Interviewer: The target is cytochrome c556 from Pseudochrobactrum: MKKSLAVFSALFMLTSVASASPVADRQALMKDVGRSMGVLGPVMKGEKPFEAEAVQAALEQLKADAVKMDADTMFPKGSESGDTAAAPKIWEDEAGFKAEIEKFRTATAAAADAKPQDIDALRVAMKDVGASCGTCHQAYRVKK

The starting minibinder is: DDFMSDDMFDWMADHERDEVKDALDENISERTRRAARRFLDFIENLDDSGLSMEEKKDRFFHLLVDFQDAREAD

In silico complex, binder last:
């Protein structure tokens, strides 16, 4: 009687739960950006006092959101439907869209790294962030 | 004082419209409901307001803060 050593072929597969959809993921990401802007905007407009810890937390969150904003992951081909805010140009001009994302990443990183200590420094730090959002939305967002 | 583009402002208005609509579907205080309705009414009528873009941005953030403050007190 020979014992067969069955090679235990249970290679543990990494079971990652995929995100529900790219549309839901990018909409949630943009909601998170909006939340951070809802903190920073009132401060920059002088409606709320400058509080360094809250401001810095919002800037770090914008930076983190910009890192997550990847064109291939968040805007894959075939995800055009179900998102009326995403302009077709995203998929027609992929190089231009990726360039706008990189500008957003650079601007948000610079703003967080500046660690602004007052409202004037915050306004300076946010100039390139605001410009990046504007140019990206002008080209790649459908206005409602 | 022009820290955001008009396109970024328009996007922020769309974002806050959605947040305010969601809040109005919740069990919120009457103070929060009044602030939410004032803010939503302003956002829904932006194009008809007769305000300059700078005035729109200033009033938007004022109403946003009123809404945020009411909601935090809940």
């Amino acid at each position: 009687m020979k014992k067969s050593l069955a090679v235990f072929s249970a290679l543990f597969m990494l079971t990652s739960v995929a995100s529900a959809s790219p549309v839901a993921d990018r909409q949630a990401l943009m909601k998170d950006v909006g939340r951070s802007m809802g903190v920073l905007g009132p401060v920059m407009k002088g409606e709320k006092p400058f509080e360094a810890e809250a401001v810095q937390a919002a800037l770090e969150q914008l930076k983190a959101d910009a890192v997550k904003m990847d064109a291939d992951t968040m805007f894959p081909k075939g995800s055009e439907s179900g998102d009326t805010a995403a302009a077709p140009k995203i998929w027609e001009d992929e190089a231009g869209f990726k360039a706008e994302i990189e500008k957003f990443r650079t601007a948000t990183a610079a703003a967080a790294d500046a660690k602004p200590q007052d409202i004037d420094a915050l306004r300076v730090a946010m100039k390139d962030v605001g410009a990046s959002c504007g140019t990206c939305h002008q080209a790649y967002r459908v206005k409602k | 004082d022009d820290f955001m583009s008009d396109d970024m402002f328009d996007w922020m208005a769309d974002h806050e419209r959605d947040e305010v609509k969601d809040a109005l579907d919740e069990n919120i205080s009457e103070r929060t409901r009044r602030a939410a309705r004032r803010f939503l009414d302003f956002i829904e009528n932006l194009d008809d307001s007769g305000l300059s873009m700078e005035e729109k941005k200033d009033r938007f953030f004022h109403l946003l803060v009123d809404f945020q403050d009411a909601r935090e007190a809940d």

Designer: All structures and binding effects here are computed predictions, not laboratory measurements.

Interviewer: The first edit is D to Q at position 69 in the binder's helix 3, where D69 forms a salt bridge with target K48. How does this variant stack up against the starting template?

Designer: Roughly level in predicted binding. Q69 makes no lasting target contact, so that bridge appears dispensable. The template stays.

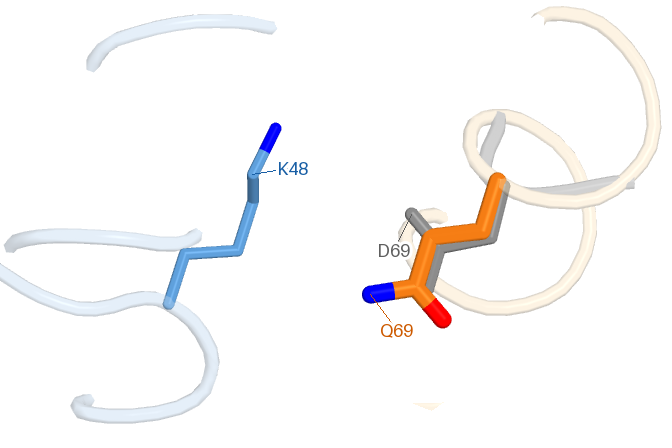
D to Q at position 69 near target K48, with the old side chain gray, the new orange and target residues blue. These views use one predicted model apiece and draw its polar contacts as dashes; the text counts only contacts that most of the models share.

Interviewer: Next come M to W at position 8, E to R at 19, D to Q at 22 and D to Y at 58. M8 packs against target M37 and C133, while E19 and D22 pair with target K31, and D58 with K45. Up, down or flat?

Designer: Far down, with no reliable pose predicted. Removing three acids that face lysines may hurt, as may tryptophan's bulk, but the effects can't be separated.

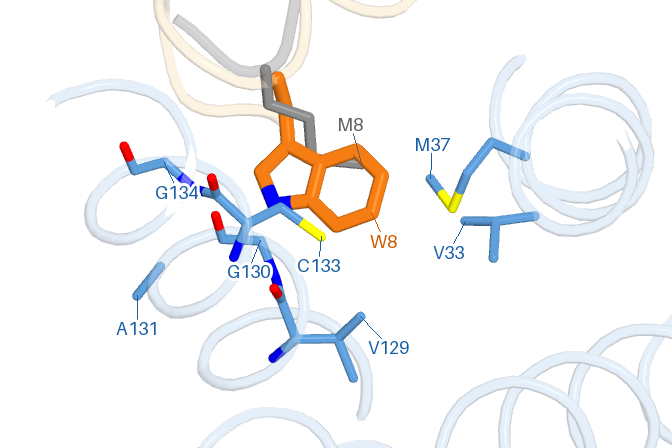
M to W at position 8, overlaid on the template's pose, near target M37 and C133.

Interviewer: Take M to L at position 12, E to F at 19, L to I at 64 and V to I at 65. On the target, M12 touches M37, E19 pairs with K31, L64 and V65 meet P42, and V65 also reaches K48. Would binding get stronger?

Designer: No, it is predicted to weaken greatly, and the binder's placement becomes uncertain. Even conservative swaps change shape, which may matter against the target's proline.

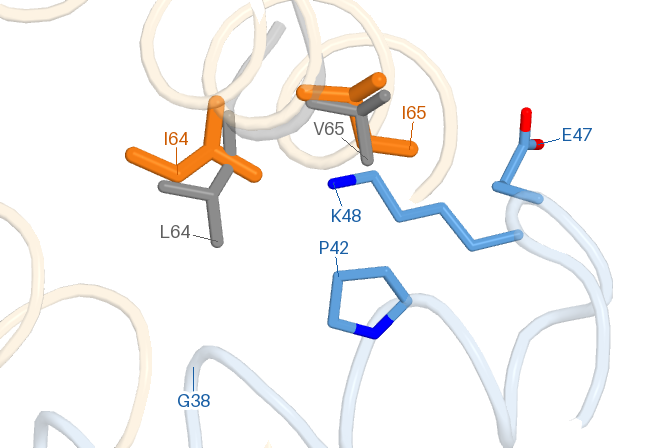
L to I at position 64 and V to I at 65, near target P42 and K48.

Interviewer: Consider F to L at position 3, D to I at 7, M to K at 12 and F to Y at 61. Loop residue F3 covers target G41 and M44, D7 touches Q138, M12 meets M37, and F61 covers G41, P42 and K45. An improvement?

Designer: No, a large predicted regression, without a trustworthy pose. Putting a charge against target M37 is one plausible cause.

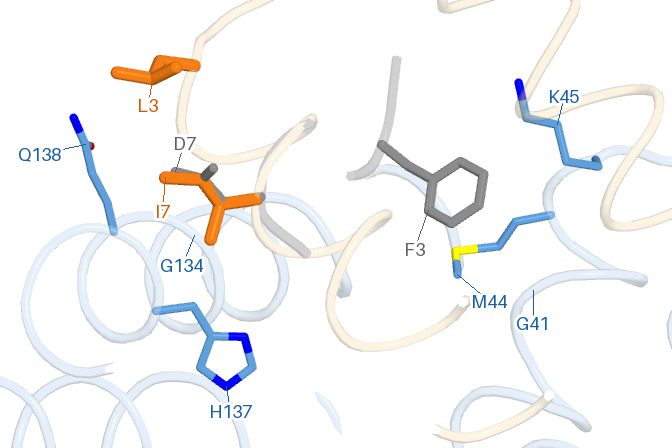
F to L at position 3 and D to I at 7, overlaid on the template's pose, near target M44 and Q138.

Interviewer: Is M to F at position 12 likely to strengthen binding? This helix 1 methionine rests against target M37.

Designer: Yes, it is predicted to, and this becomes the template. F12 keeps target M37 and adds G38. Glycine has no side chain, so a flat ring can probably lie close to the helix backbone there. Elsewhere, binder E72 gains a salt bridge with target K48, while binder L64 loses target P42.

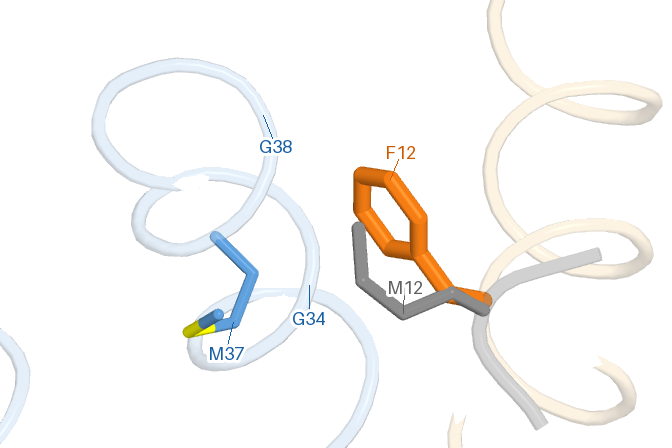
M to F at position 12, near target G34, M37 and G38.

Interviewer: How does D to N at position 69, the partner of target K48, compare with the template?

Designer: About level in the prediction, so the template stays. N69 only grazes K48, and binder D22 loses its bridge to target K31. Again, the charge at 69 seems optional.

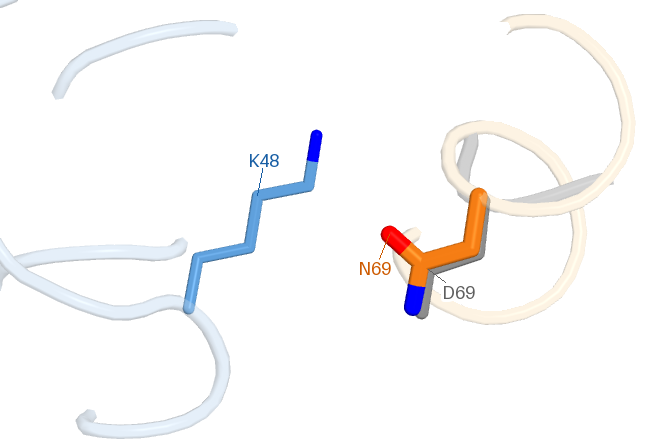
D to N at position 69, near target K48.

Interviewer: Now H to F at position 15, E to Y at 16, N to D at 27 and H to D at 62. H15 packs against target K31 and G34 and hydrogen-bonds to the backbone of G34 and R35. E16 skims target G34 and G38, H62 skims E47, and loop residue N27 has no steady partner. Up, down or flat?

Designer: Predicted binding goes down. F15 keeps the packing without the hydrogen bonds, while Y16 and D27 add nothing. D62 pairs with target K45 but sits near E47, so repulsion may contribute.

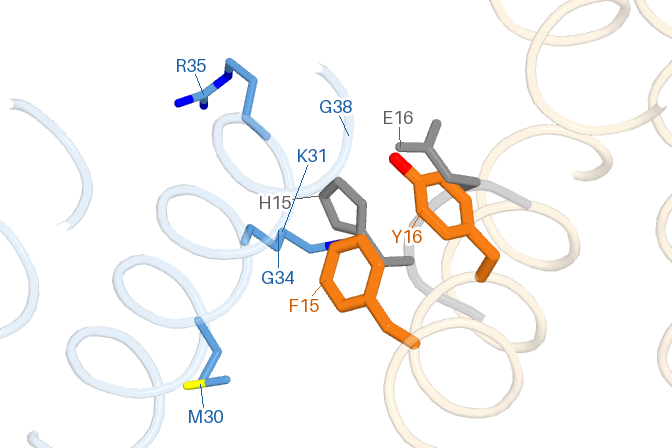
H to F at position 15 and E to Y at 16, near target K31, G34 and G38.

Interviewer: Suppose the binder carries F to N at position 3, D to Q at 7, D to R at 69 and E to H at 72. F3 covers target G41, M44 and K45, D7 touches Q138, and D69 and E72 both pair with K48. Would binding strengthen?

Designer: No, it is expected to weaken sharply, and no dependable pose emerges. Losing the ring could hurt, as could replacing both acids near K48, one with a positive charge.

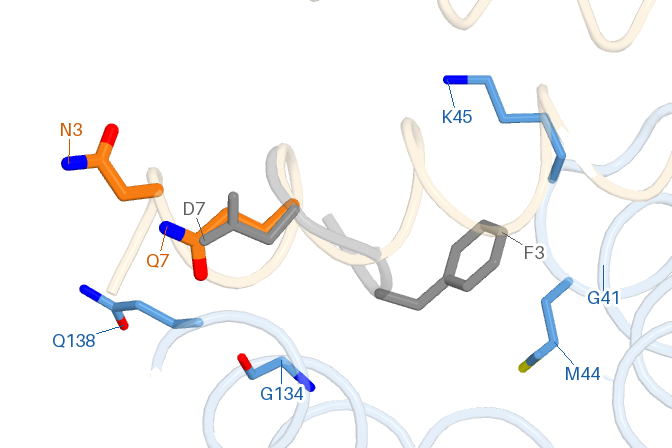
F to N at position 3 and D to Q at 7, overlaid on the template's pose, near target M44 and Q138.

Interviewer: Is E to V at position 16 an improvement? E16 only brushes target G34 and G38.

Designer: No, a predicted regression. V16 has no steady contact, binder H15 loses its hydrogen bond to target G34, and binder E19 and D22 lose target K31. Valine suits helices poorly and may disturb this stretch.

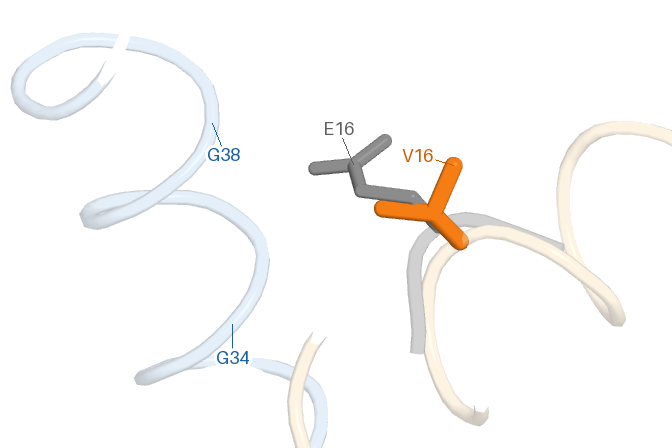
E to V at position 16, near target G34 and G38.

Interviewer: Next are W to H at position 11, H to Q at 15, E to Q at 19 and Q to D at 68. W11 spans target M30, V33, G34, H137 and R141. H15 lies along target K31, G34 and R35, E19 pairs with K31, and Q68 touches K48 and hydrogen-bonds to the G38 backbone. Is stronger binding likely?

Designer: No, it is predicted to be far weaker, with the pose unresolved. Shrinking the broadly packed tryptophan is a suspect, though it isn't isolated.

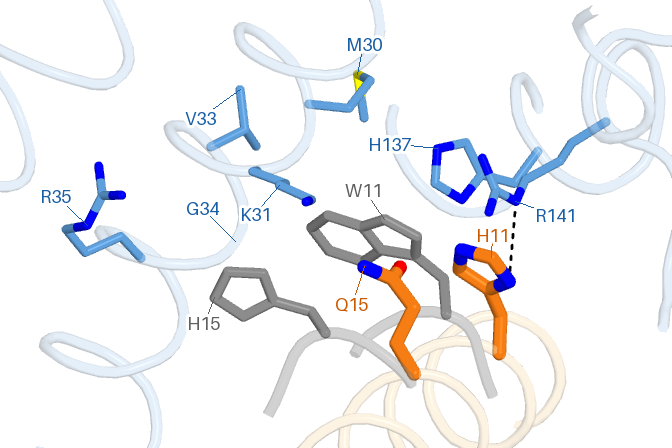
W to H at position 11 and H to Q at 15, near target M30, G34 and H137.

Interviewer: Take M to D at position 8, A to V at 13, H to F at 15 and V to A at 65. M8 touches target M37, G130 and C133, and A13 has no steady partner. H15 packs and hydrogen-bonds around target G34, and V65 meets P42, E47 and K48. How does this stack up?

Designer: Ahead in predicted binding, and all four edits enter the template. D8 hydrogen-bonds to target H137 and pairs with R141, which binder D10 releases. F15 lies along target K31, G34 and R35, A65 keeps E47 and K48, and V13 makes no steady contact. An acid plausibly suits the H137 and R141 patch, but no edit earns sole credit. F15 also appears in an earlier variant that fares worse.

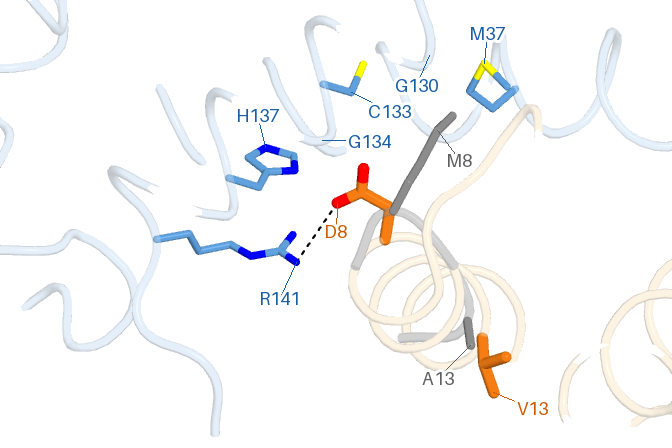
M to D at position 8 and A to V at 13, with target M37, H137 and R141.

Interviewer: Up, down or flat after M to S at position 4? This loop methionine just grazes target M37.

Designer: Far down in the prediction, with no convincing pose. So slight a contact doesn't explain that. M4 may help shape the loop carrying binder F3.

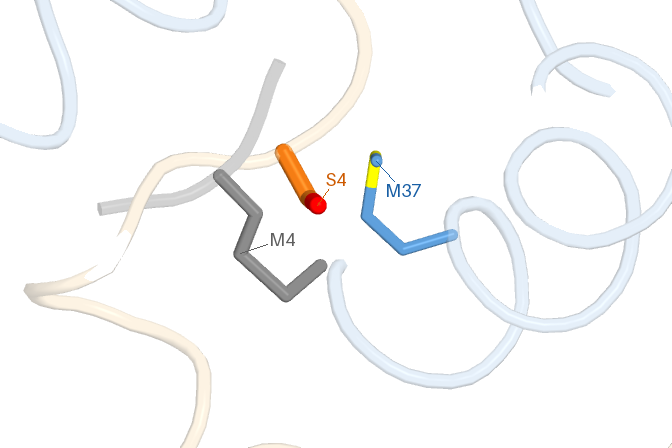
M to S at position 4, overlaid on the template's pose, near target M37.

Interviewer: Consider D to E at position 1, F to Y at 3, D to E at 7 and A to Y at 65. On the target, D1 pairs with R123, F3 covers M37, G41, M44 and K45, D7 engages R141 and K143, and A65 touches E47 and K48. Would binding get stronger?

Designer: No, it is modelled as much weaker. E1 and E7 lose the salt bridges, and Y3 loses target M37 and G41. Y65 keeps its neighbours, but binder D69 and E72 lose target K48. The longer side chains may fit poorly.

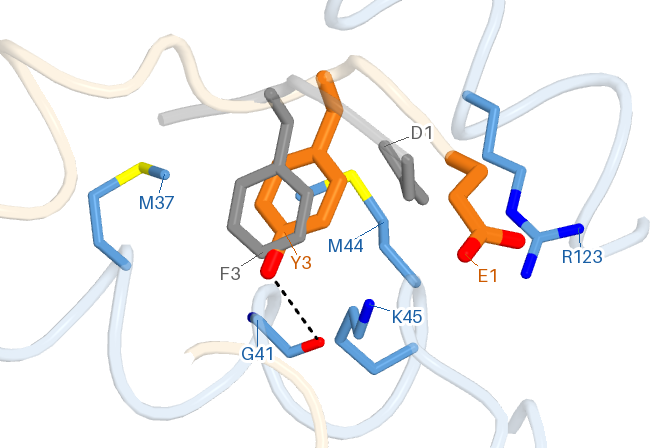
D to E at position 1 and F to Y at 3, near target M44 and R123.

Interviewer: Now D to Q at position 8, F to I at 12, K to E at 57 and L to I at 64. D8 engages target H137 and R141, F12 covers G34, M37 and G38, K57 skims K45, and L64 touches P42. An improvement?

Designer: No, a large predicted regression, and the placement is unreliable. Losing the flat ring at 12 or the acid at 8 could be responsible.

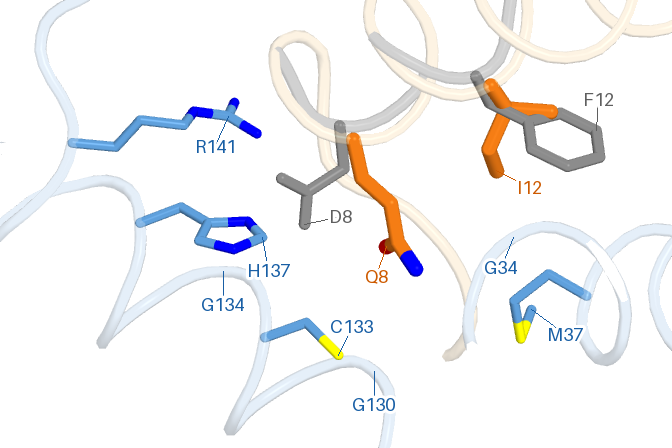
D to Q at position 8 and F to I at 12, overlaid on the template's pose, near target M37, H137 and R141.

Interviewer: What about F to Y at position 3, S to L at 5, L to V at 64 and A to V at 65? F3 sits over target M37, G41, M44 and K45, S5 brushes G134, L64 meets P42, and A65 meets E47 and K48. Likely to strengthen binding?

Designer: No, predicted binding falls steeply. Y3 moves to target R123, L5 still only brushes G134, and V64 loses P42, though V65 reaches it. Both tyrosine variants lose target M37 and G41 at position 3, suggesting the hydroxyl fits badly.

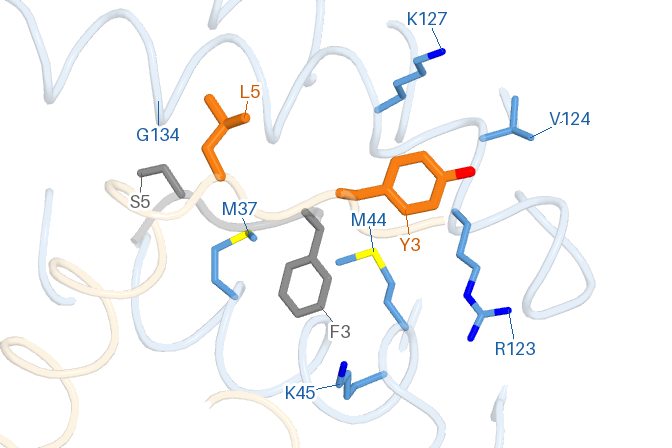
F to Y at position 3 and S to L at 5, with target M44, R123 and G134.

Interviewer: Take S to T at position 5, D to N at 8, F to Q at 15 and E to W at 72. On the target, S5 skims G134, D8 engages H137 and R141, F15 covers K31, G34 and R35, and E72 pairs with K48. How does it compare?

Designer: Behind the template in predicted binding. N8 trades its partners for target C133, T5 and Q15 make only glancing contacts, and W72 has none that hold. The lost charge pairs and ring packing probably add up.

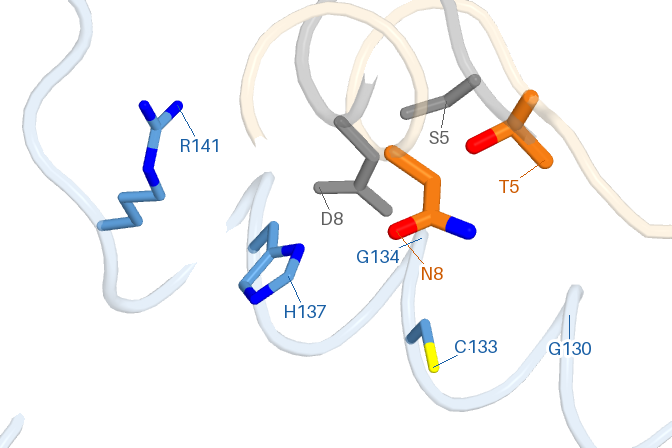
S to T at position 5 and D to N at 8, near target C133, H137 and R141.

Interviewer: Up, down or flat after E to Q at position 16, which brushes target G38?

Designer: Predicted to be flat, so the template stays. Q16 brushes G38 too. Valine's cost here therefore probably reflects shape or helix preference more than charge.

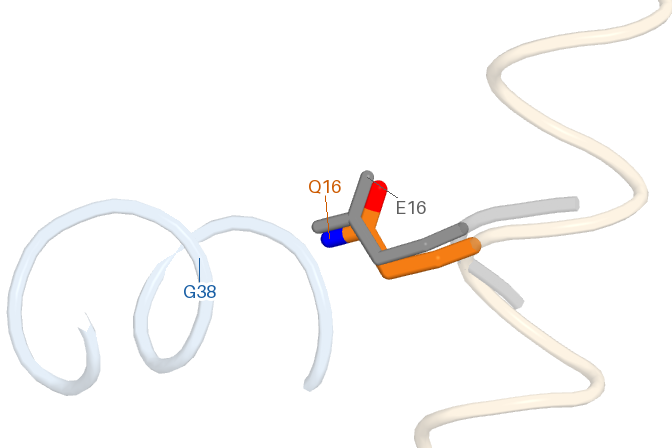
E to Q at position 16, near target G38.

Interviewer: Which design comes out best?

Designer: The template with D8, F12, V13, F15 and A65, predicted to bind far better than the start: DDFMSDDDFDWFVDFERDEVKDALDENISERTRRAARRFLDFIENLDDSGLSMEEKKDRFFHLLADFQDAREAD

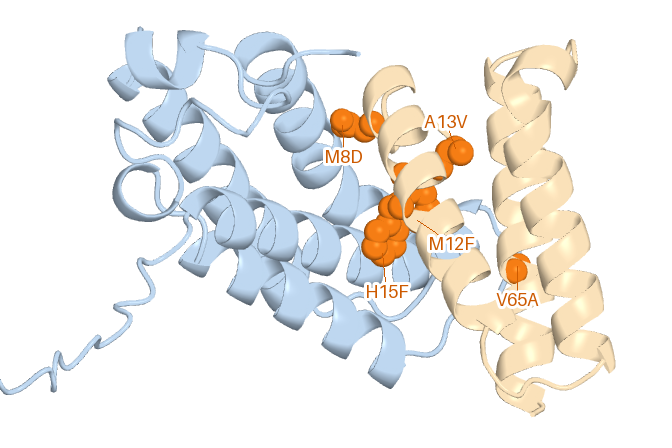
The final complex, with the target pale blue, the binder pale orange and side chains differing from the start as orange spheres.

Interviewer: What does this target want from a binder?

Designer: The predictions favor aromatic rings along the target helix bearing G34, G38 and G41, supplied by binder F3, W11, F12, F15 and F61. Of these, only F12 has its benefit isolated. Binder L64 packs against target P42, and Q68 hydrogen-bonds to the G38 backbone.

Around that core, they favor acids facing basic target residues: binder D1 at R123, D7 at K143, D8 at R141 and H137, D58 at K45, and D69 and E72 at K48. Positions 69 and 16 each tolerate a neutral amide.

They disfavor serine at binder position 4 and valine at 16. Less certainly, since these edits come in groups, they argue against tyrosine at 3, replacing the rings with smaller or polar side chains, and removing several acids at once.